# Reshaping a minibinder against an Rrf2 family regulator

The target is an Rrf2 family transcriptional regulator from a Planctomycetota bacterium, possibly just one domain of it.

Target sequence: MVKECRKGGLVPKLVRFPEAASLGIHAAVLLASQCNGLASTHELAERLNASEAHLAKVMQRLVRAGIVHSTRGPKGGFALARSATEITLLEVYEAVEGAVEPAGCVFGTPVCGRKTCVFRGVTEELDARLRSYLASATLADLAQEEETAHGGAPDHQD

Its site spans several helices and loops, mixing hydrophobic and charged side chains. The binder has 65 residues in three helices.

Starting binder: GPSFFEAVQRFFRAVYEEGSRRELERAYDDVRRAARRSKRHPFEVRFNQILVDILLPRALALADQ

Computed backbone of the complex, before any changes:
């Protein structure tokens, strides 16, 4: 299907990291960071400043993928199903968004009217490098980074 | 200074408008500085840094023609 790009002056918009995948990653990192490793949808939504309904849908995708367990009841909630050192960001991303697939245009719409696109081949390289990054990072890595960030002020001030 | 996403957007505009090498390098440097200041989660910032790093050499090659 060919996208029609007819408007002169159309400025490409920034491609954003998908919100649902971001919520899934942040929620899983919070589970990796907690001492007892358990949190309800409500607790996660509060800490992430997110819609509880949206987060619940994301968490169910993570349950279906075997990344988290859910437990019903007053003491229920979500917990990681595997070690945070074994769960990659790529697994979380794909559980929520599906496979990382090349887009036809890095901006989500074709660049209007040009025969030669500066962005030719960019989506393939972006997908490869994004996949590599997501595959190389684990939930434990991100949990440690957040812990270090809370550990103190940068030493430039010293 | 501009937020990280504002710096990235200005870089994309410079690429789209076929900016000179100097304009592209300045906009790229602005993205790098803004990324270091950003308090956002590293993976969200990293996504856009990867994209900018891919685009820069392509845009420079065209600017040098």
């Amino acid at each position: 299907m060919v996208k029609e790009c007819r408007k002169g002056g159309l400025v490409p918009k920034l491609v954003r990291f998908p919100e649902a995948a971001s919520l899934g990653i942040h929620a899983a990192v919070l589970l990796a960071s907690q001492c007892n490793g358990l949190a309800s949808t409500h607790e996660l939504a509060e800490r992430l400043n997110a819609s509880e309904a949206h987060l619940a849908k994301v968490m169910q995708r993570l349950v279906r993928a075997g990344i988290v367990h859910s437990t019903r009841g007053p003491k229920g909630g979500f917990a990681l199903a595997r070690s945070a050192t074994e769960i990659t960001l790529l697994e979380v991303y794909e559980a929520v968004e599906g496979a990382v697939e090349p887009a036809g245009c890095v901006f989500g719409t074709p660049v209007c009217g040009r025969k030669t696109c500066v962005f030719r081949g960019v989506t393939e390289e972006l997908d490869a490098r994004l996949r590599s990054y997501l595959a190389s990072a684990t939930l434990a890595d991100l949990a440690q980074e957040e812990e270090t960030a809370h550990g103190g002020a940068p030493d430039h001030q010293d | 200074g501009p937020s990280f996403f504002e710096a990235v957007q200005r870089f994309f505009r410079a690429v789209y408008e076929e900016g000179s090498r100097r304009e592209l390098e300045r906009a790229y440097d602005d993205v790098r500085r803004a990324a270091r200041r950003s308090k956002r989660h590293p993976f969200e910032v990293r996504f856009n840094q990867i994209l900018v790093d891919i685009l820069l050499p392509r845009a420079l090659a065209l600017a040098d023609q």

All structures and binding changes here are computed predictions, not laboratory measurements. Each mutant is built on, and compared with, the best design so far, called the incumbent. Residues belong to the binder unless marked as the target's.

## F12→I, E18→G, F47→Y

Q: F12 touches target L14 and F107, E18 pairs with target R114, and F47 lies against target V15, R16, F17, L126 and L130. What net effect on binding is predicted for these swaps?

A: A predicted net gain; this mutant becomes the incumbent. I12 meets target P12 and F119, G18 gives up the salt bridge, and Y47 keeps the old ring's neighbors. N48 gains a hydrogen bond to the backbone of target V15. Better seating may explain the gain, but no swap is isolated.

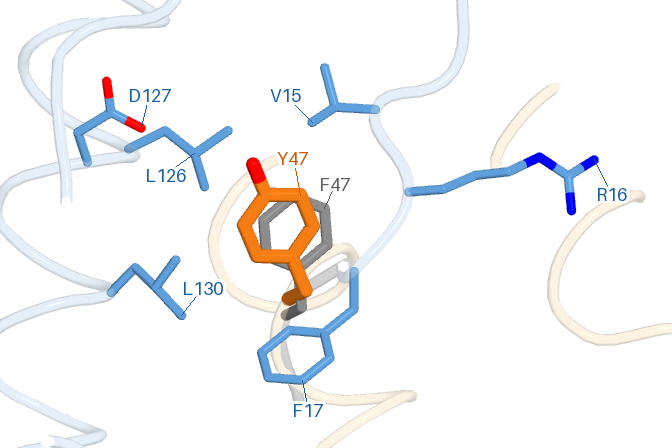
F47→Y beside target V15, R16, F17, L126 and L130, with the old side chain gray, the new one orange and target residues blue. Each close-up shows one of several predicted models, with close polar atoms joined by dashes; the text follows the consensus of the predictions, so the two can differ.

## F5→P, Y16→M, P57→R

Q: F5 touches target L14, Y16 touches target R6 and F119 and hydrogen-bonds to the former's backbone, and P57 has no steady partner. Which way should these swaps shift affinity?

A: Downward; predicted affinity drops. P5 loses contact, M16 meets target F107 and F119 without the hydrogen bond, and R57 pairs with target E125. Lost packing in helix 1 may outweigh the new salt bridge.

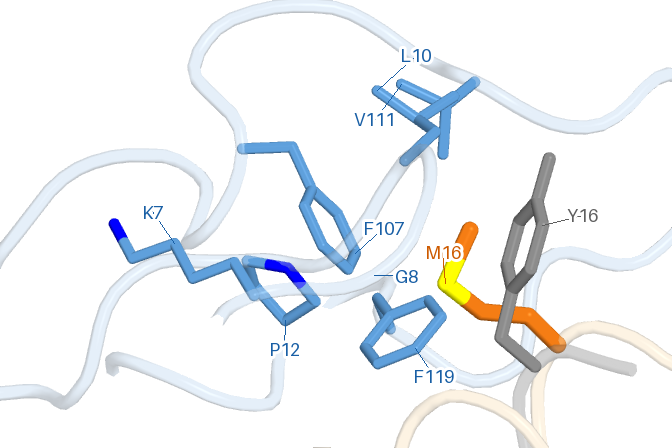
Y16→M near target P12, F107, V111 and F119.

## V8→T, R32→V, R40→L

Q: V8 grazes target L14, while R32 and R40 have no lasting target contact. Would these swaps disrupt binding?

A: No, predicted binding looks undisturbed, and the incumbent stays. T8 brushes target V15, and V32 and L40 remain unengaged. These positions probably contribute little to the interface.

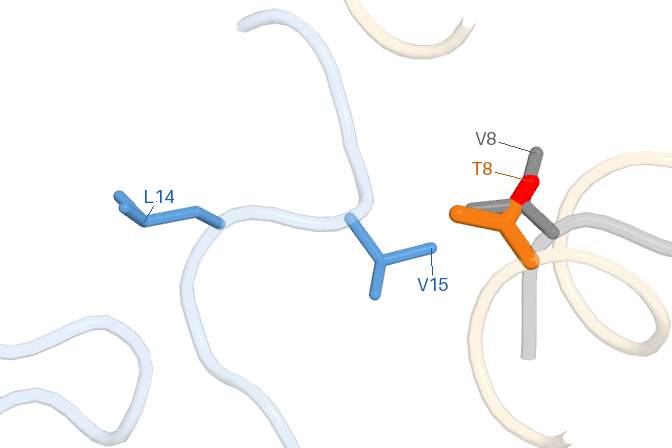
V8→T near target L14 and V15.

## F43→L, Y47→I, D53→E

Q: F43 nestles among target F17, S22, I25, H26, Y133 and L142. Y47 covers target V15–F17, L126 and L130, and D53 is unengaged. What would you expect these swaps to do to binding strength?

A: Probably nothing, so the incumbent stays. L43 keeps target F17, I25 and L142, I47 keeps target V15 and L130, and E53 pairs with target R129. Smaller hydrophobic side chains may suffice, or the salt bridge may offset lost packing.

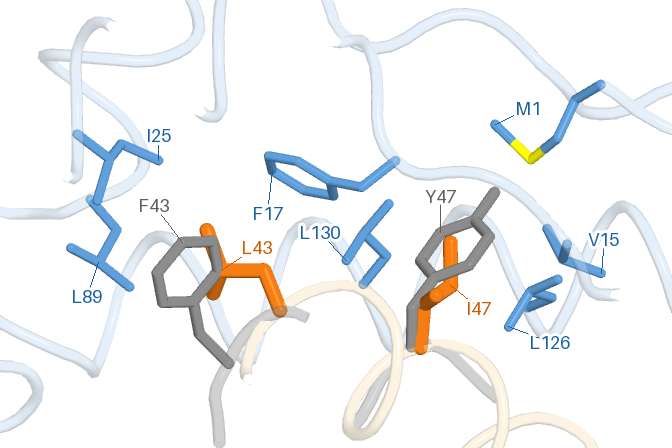
F43→L and Y47→I among target V15, F17, I25, L126 and L130.

## F5→Y, Y16→L, R58→Q

Q: F5 touches target L14, and Y16 target R6 and F119. R58 rests on target V122, pairs with target E125 and hydrogen-bonds to the backbone of target R120. What is the net effect of these swaps?

A: A net loss in predicted binding. Y5 meets target V15 and R16, and L16 target F107 and F119. Shorter, uncharged Q58 only skims the surface, so losing arginine's polar bonds is a plausible cause.

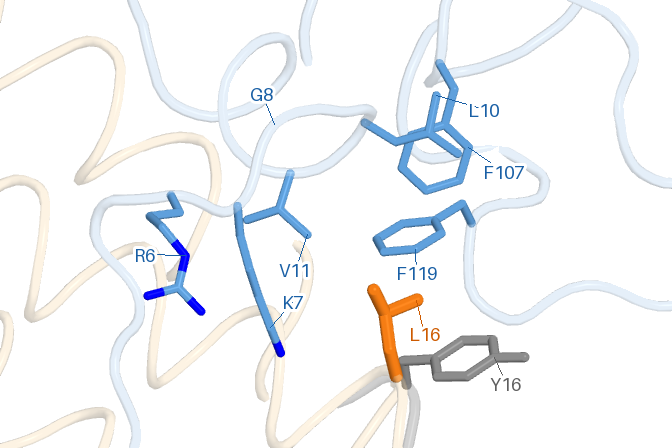
Y16→L near target R6, V11, F107 and F119.

## R13→K, E44→Q, I50→V

Q: R13 grazes target V11, E44 hydrogen-bonds to target S22, and I50 touches target L126 and R129. In which direction should these swaps move affinity?

A: Neither; predicted affinity is about unchanged, and the incumbent stays. K13 has no steady partner, Q44 hydrogen-bonds to the backbone of target F17 instead, and V50 keeps the same neighbors. These conservative swaps seem to preserve the necessary chemistry.

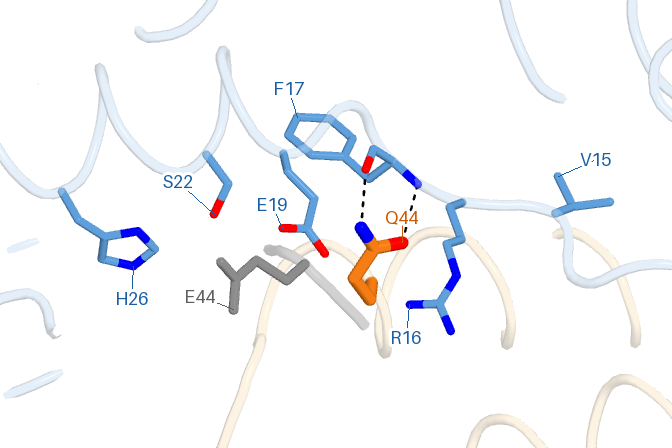
E44→Q near target R16, F17 and S22.

## Y16→F, Y47→W, R58→Q

Q: Y16 bonds to the backbone of target R6, Y47 covers the patch around target F17 and L130, and R58 pairs with target E125. Would these swaps disrupt binding?

A: Yes, predicted binding is severely disrupted. F16 touches target C5, F107, R114 and F119 but lacks the hydrogen bond. W47 loses target R16 and F17, and Q58 again loses the salt bridge. Tryptophan may be too bulky, compounding the polar losses.

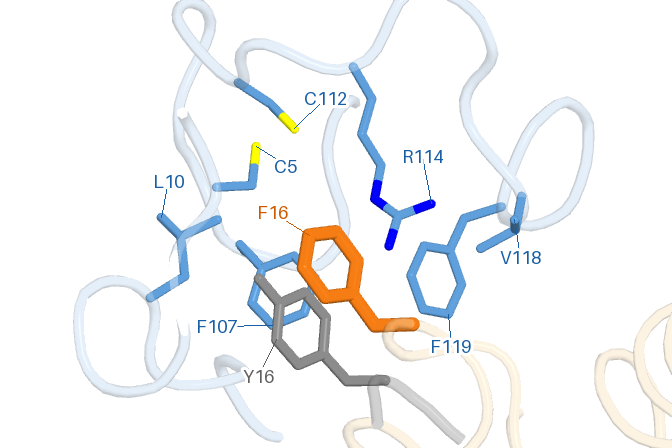
Y16→F among target C5, F107, R114 and F119.

## L55→E, R58→S, L62→F

Q: L55 touches target F119 and V122, R58 bonds to target R120 and E125, and L62 touches target V118. What should these swaps do to binding strength?

A: Probably weaken it greatly. No reliable bound arrangement emerges, so new contacts are unknown. Glutamate likely suits the hydrophobic patch poorly, and serine lacks arginine's reach and charge.

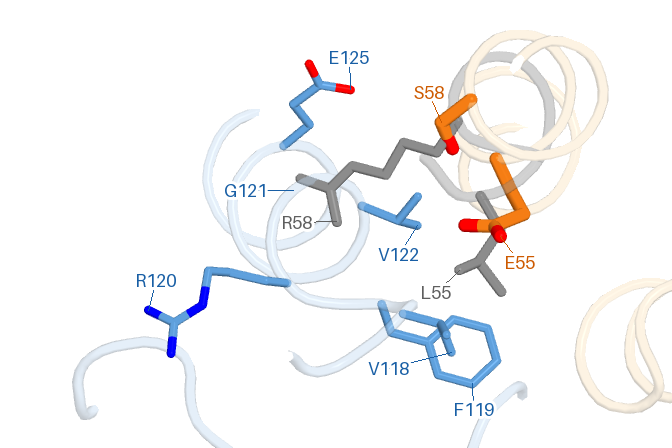
R58→S and L55→E near target F119, R120, V122 and E125.

## V8→W, R46→I, R58→I

Q: V8 grazes target L14, R46 lies against target Y133, and R58 pairs with target E125. What net effect do these swaps have?

A: A large predicted loss, with no trustworthy placement of the binder. Isoleucine cannot make the polar bonds of R58, though crowding by W8 or the shorter side chain at 46 could also contribute.

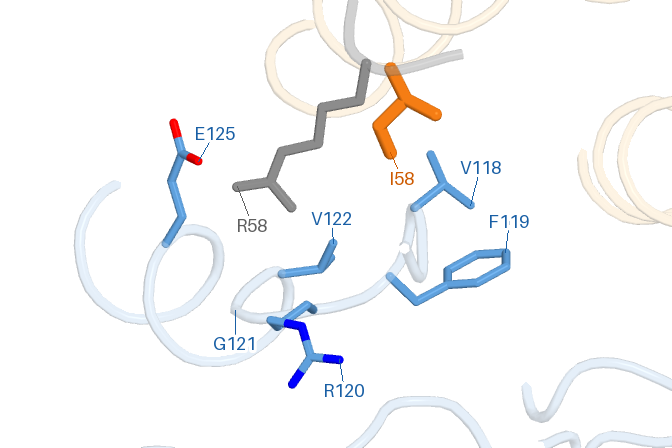
R58→I laid onto the earlier design's pose, near target R120, V122 and E125.

## I12→M, F43→R, L55→G

Q: I12 touches target P12 and F119, F43 sits among target F17, I25 and L142, and L55 touches target F119 and V122. Which way should these swaps push affinity?

A: Sharply downward in the prediction, and the binder's position is uncertain. Arginine would put a charge in a largely hydrophobic pocket, while glycine removes packing and may loosen helix 3.

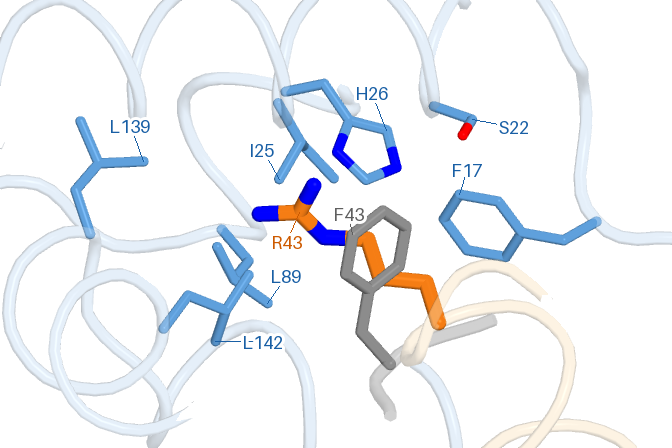
F43→R laid onto the earlier design's pose, among target F17, I25, H26 and L142.

## P42→A, R46→I, L51→R

Q: P42 grazes target E145, R46 lies against target Y133, and L51 touches target L126. Would these swaps disrupt binding?

A: Yes, predicted binding falls steeply. A42 loses contact and I46 only brushes target Y133. R51 touches target V15 and L126 and bonds to the backbone of target K13, while E44 loses its bond to target S22. A long, charged residue among hydrophobic neighbors may unseat helix 3.

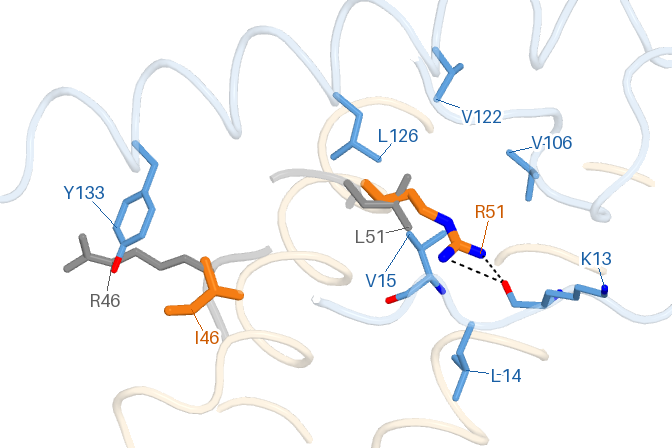
L51→R and R46→I near target K13, V15, L126 and Y133.

## Y16→S, R46→E, I50→A

Q: Y16 touches target R6 and F119, R46 target Y133, and I50 target L126 and R129. What would you expect from these swaps?

A: Probably much weaker binding. S16 still meets target F107 and F119, but E46 disengages and A50 scarcely reaches its neighbors. Shortening all these side chains likely leaves the interface underfilled.

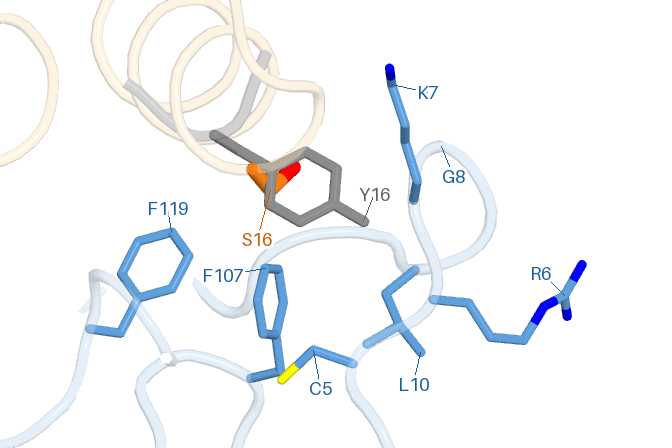
Y16→S near target R6, F107 and F119.

## R46→M, Y47→M, N48→K

Q: R46 touches target Y133, Y47 covers target V15–F17, L126 and L130, and N48 bonds to the backbone of target V15. What is the net effect of these swaps?

A: A large loss in predicted binding, without a dependable bound structure. Lysine may be too long to replace asparagine's backbone bond, although either methionine could share the blame.

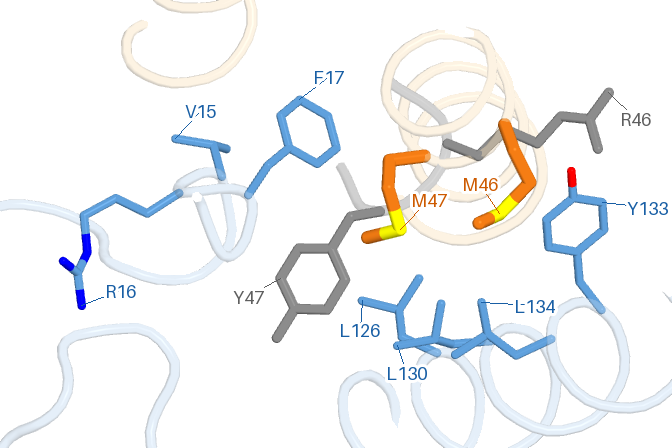
Y47→M and R46→M near target V15, F17, L130 and Y133.

## V31→A, H41→P, L62→A

Q: V31 is unengaged, H41 touches target H26 and hydrogen-bonds to target E146, and L62 touches target V118. Which way should these swaps shift affinity?

A: Upward; predicted affinity rises, and this mutant becomes the incumbent. A31 stays unengaged, P41 keeps only target H26, and A62 just grazes target V118. The contacts do not explain the gain, though proline may stiffen the loop before helix 3.

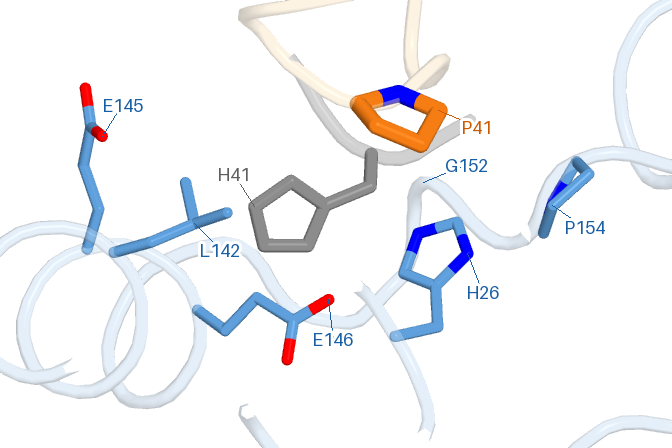
H41→P near target H26, E145 and E146.

## Q9→R, Y16→M, D53→E

Q: In the incumbent, Q9 touches target V11, Y16 touches target F107 and F119, and D53 is unengaged. Would these swaps disrupt binding?

A: No, they enhance predicted binding, and this mutant takes over. R9 spans target V11 and V15, M16 adds target C5, R6 and V11, and E53 brushes target R129. Long, flexible side chains may fit the target's N-terminal stretch better. Y16→M also appeared in a losing mutant, so its value may depend on its companions.

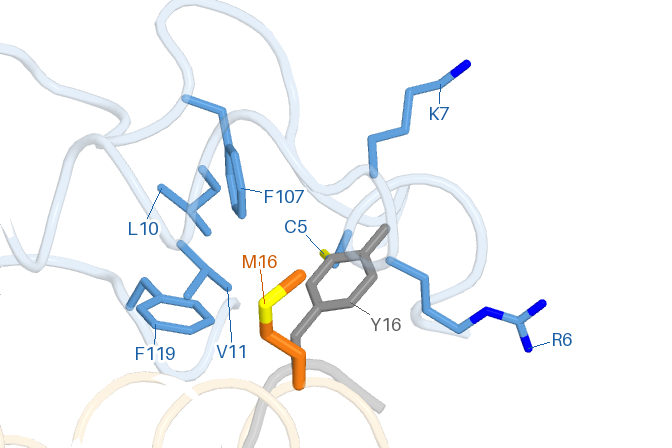
Y16→M among target C5, R6, V11, F107 and F119.

## F5→P, K39→G, P57→R

Q: F5 now touches target V15, K39 grazes target P154, and P57 is unengaged. What should these swaps do to binding strength?

A: Probably weaken it. P5 and G39 have no steady partners, R57 pairs with target E125, and N48 loses its backbone bond. F5→P and P57→R have now lost together twice, which casts suspicion on the pair without separating them.

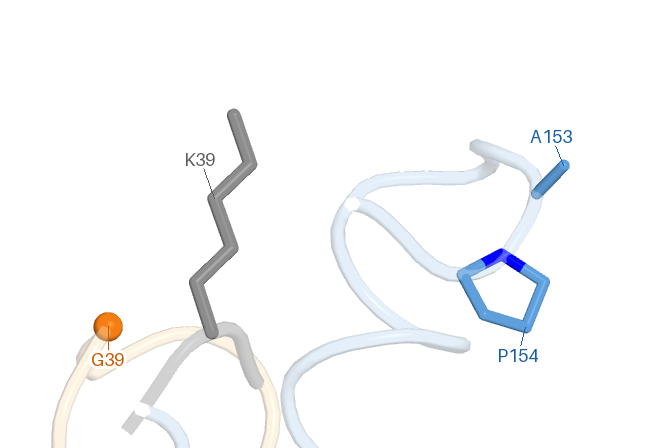
K39→G near target A153 and P154.

## The best design

The last incumbent carries Q9→R, F12→I, Y16→M, E18→G, V31→A, H41→P, F47→Y, D53→E and L62→A. It is predicted to bind far better than the start, with a confidently modelled interface.

Final binder: GPSFFEAVRRFIRAVMEGGSRRELERAYDDARRAARRSKRPPFEVRYNQILVEILLPRALAAADQ

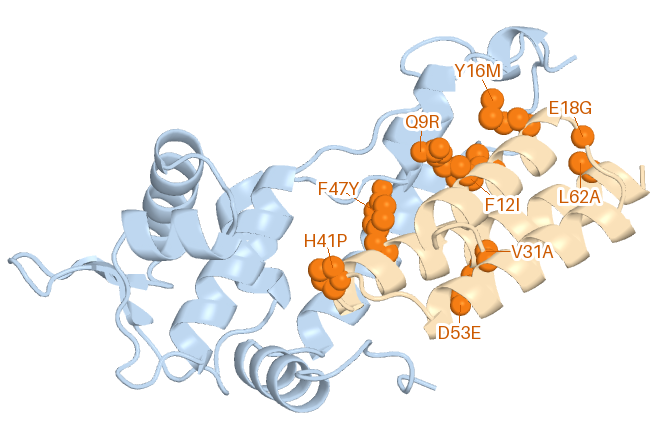
The final complex, with the target pale blue, the binder pale orange and side chains that differ from the start as orange spheres.

## What this target wants

Because swaps came in groups, preferences at individual positions are inferences. The predictions favor a hydrophobic face on helix 3: F43 against target F17, I25 and L142, Y47 against target F17 and L130, I50, L51 and I54 around target L126, and L55 against target F119. Moderately smaller hydrophobic residues appear tolerable at 43, 47 and 50.

Around that face, they favor R46 against target Y133, hydrogen bonding from E44 or Q44, N48 at the backbone of target V15, and R58 at target R120 and E125. Every mutant replacing R46 or R58 fared worse. In helix 1, they favor F5, R9, I12 and M16 covering target V11, V15, F107 and F119, and the best design has proline at loop position 41.

The predictions argue against charges at 43, 51 or 55, tryptophan at 47, tiny side chains at 50 or 55, and proline at 5 combined with arginine at 57. An added salt bridge is no guarantee of better predicted binding.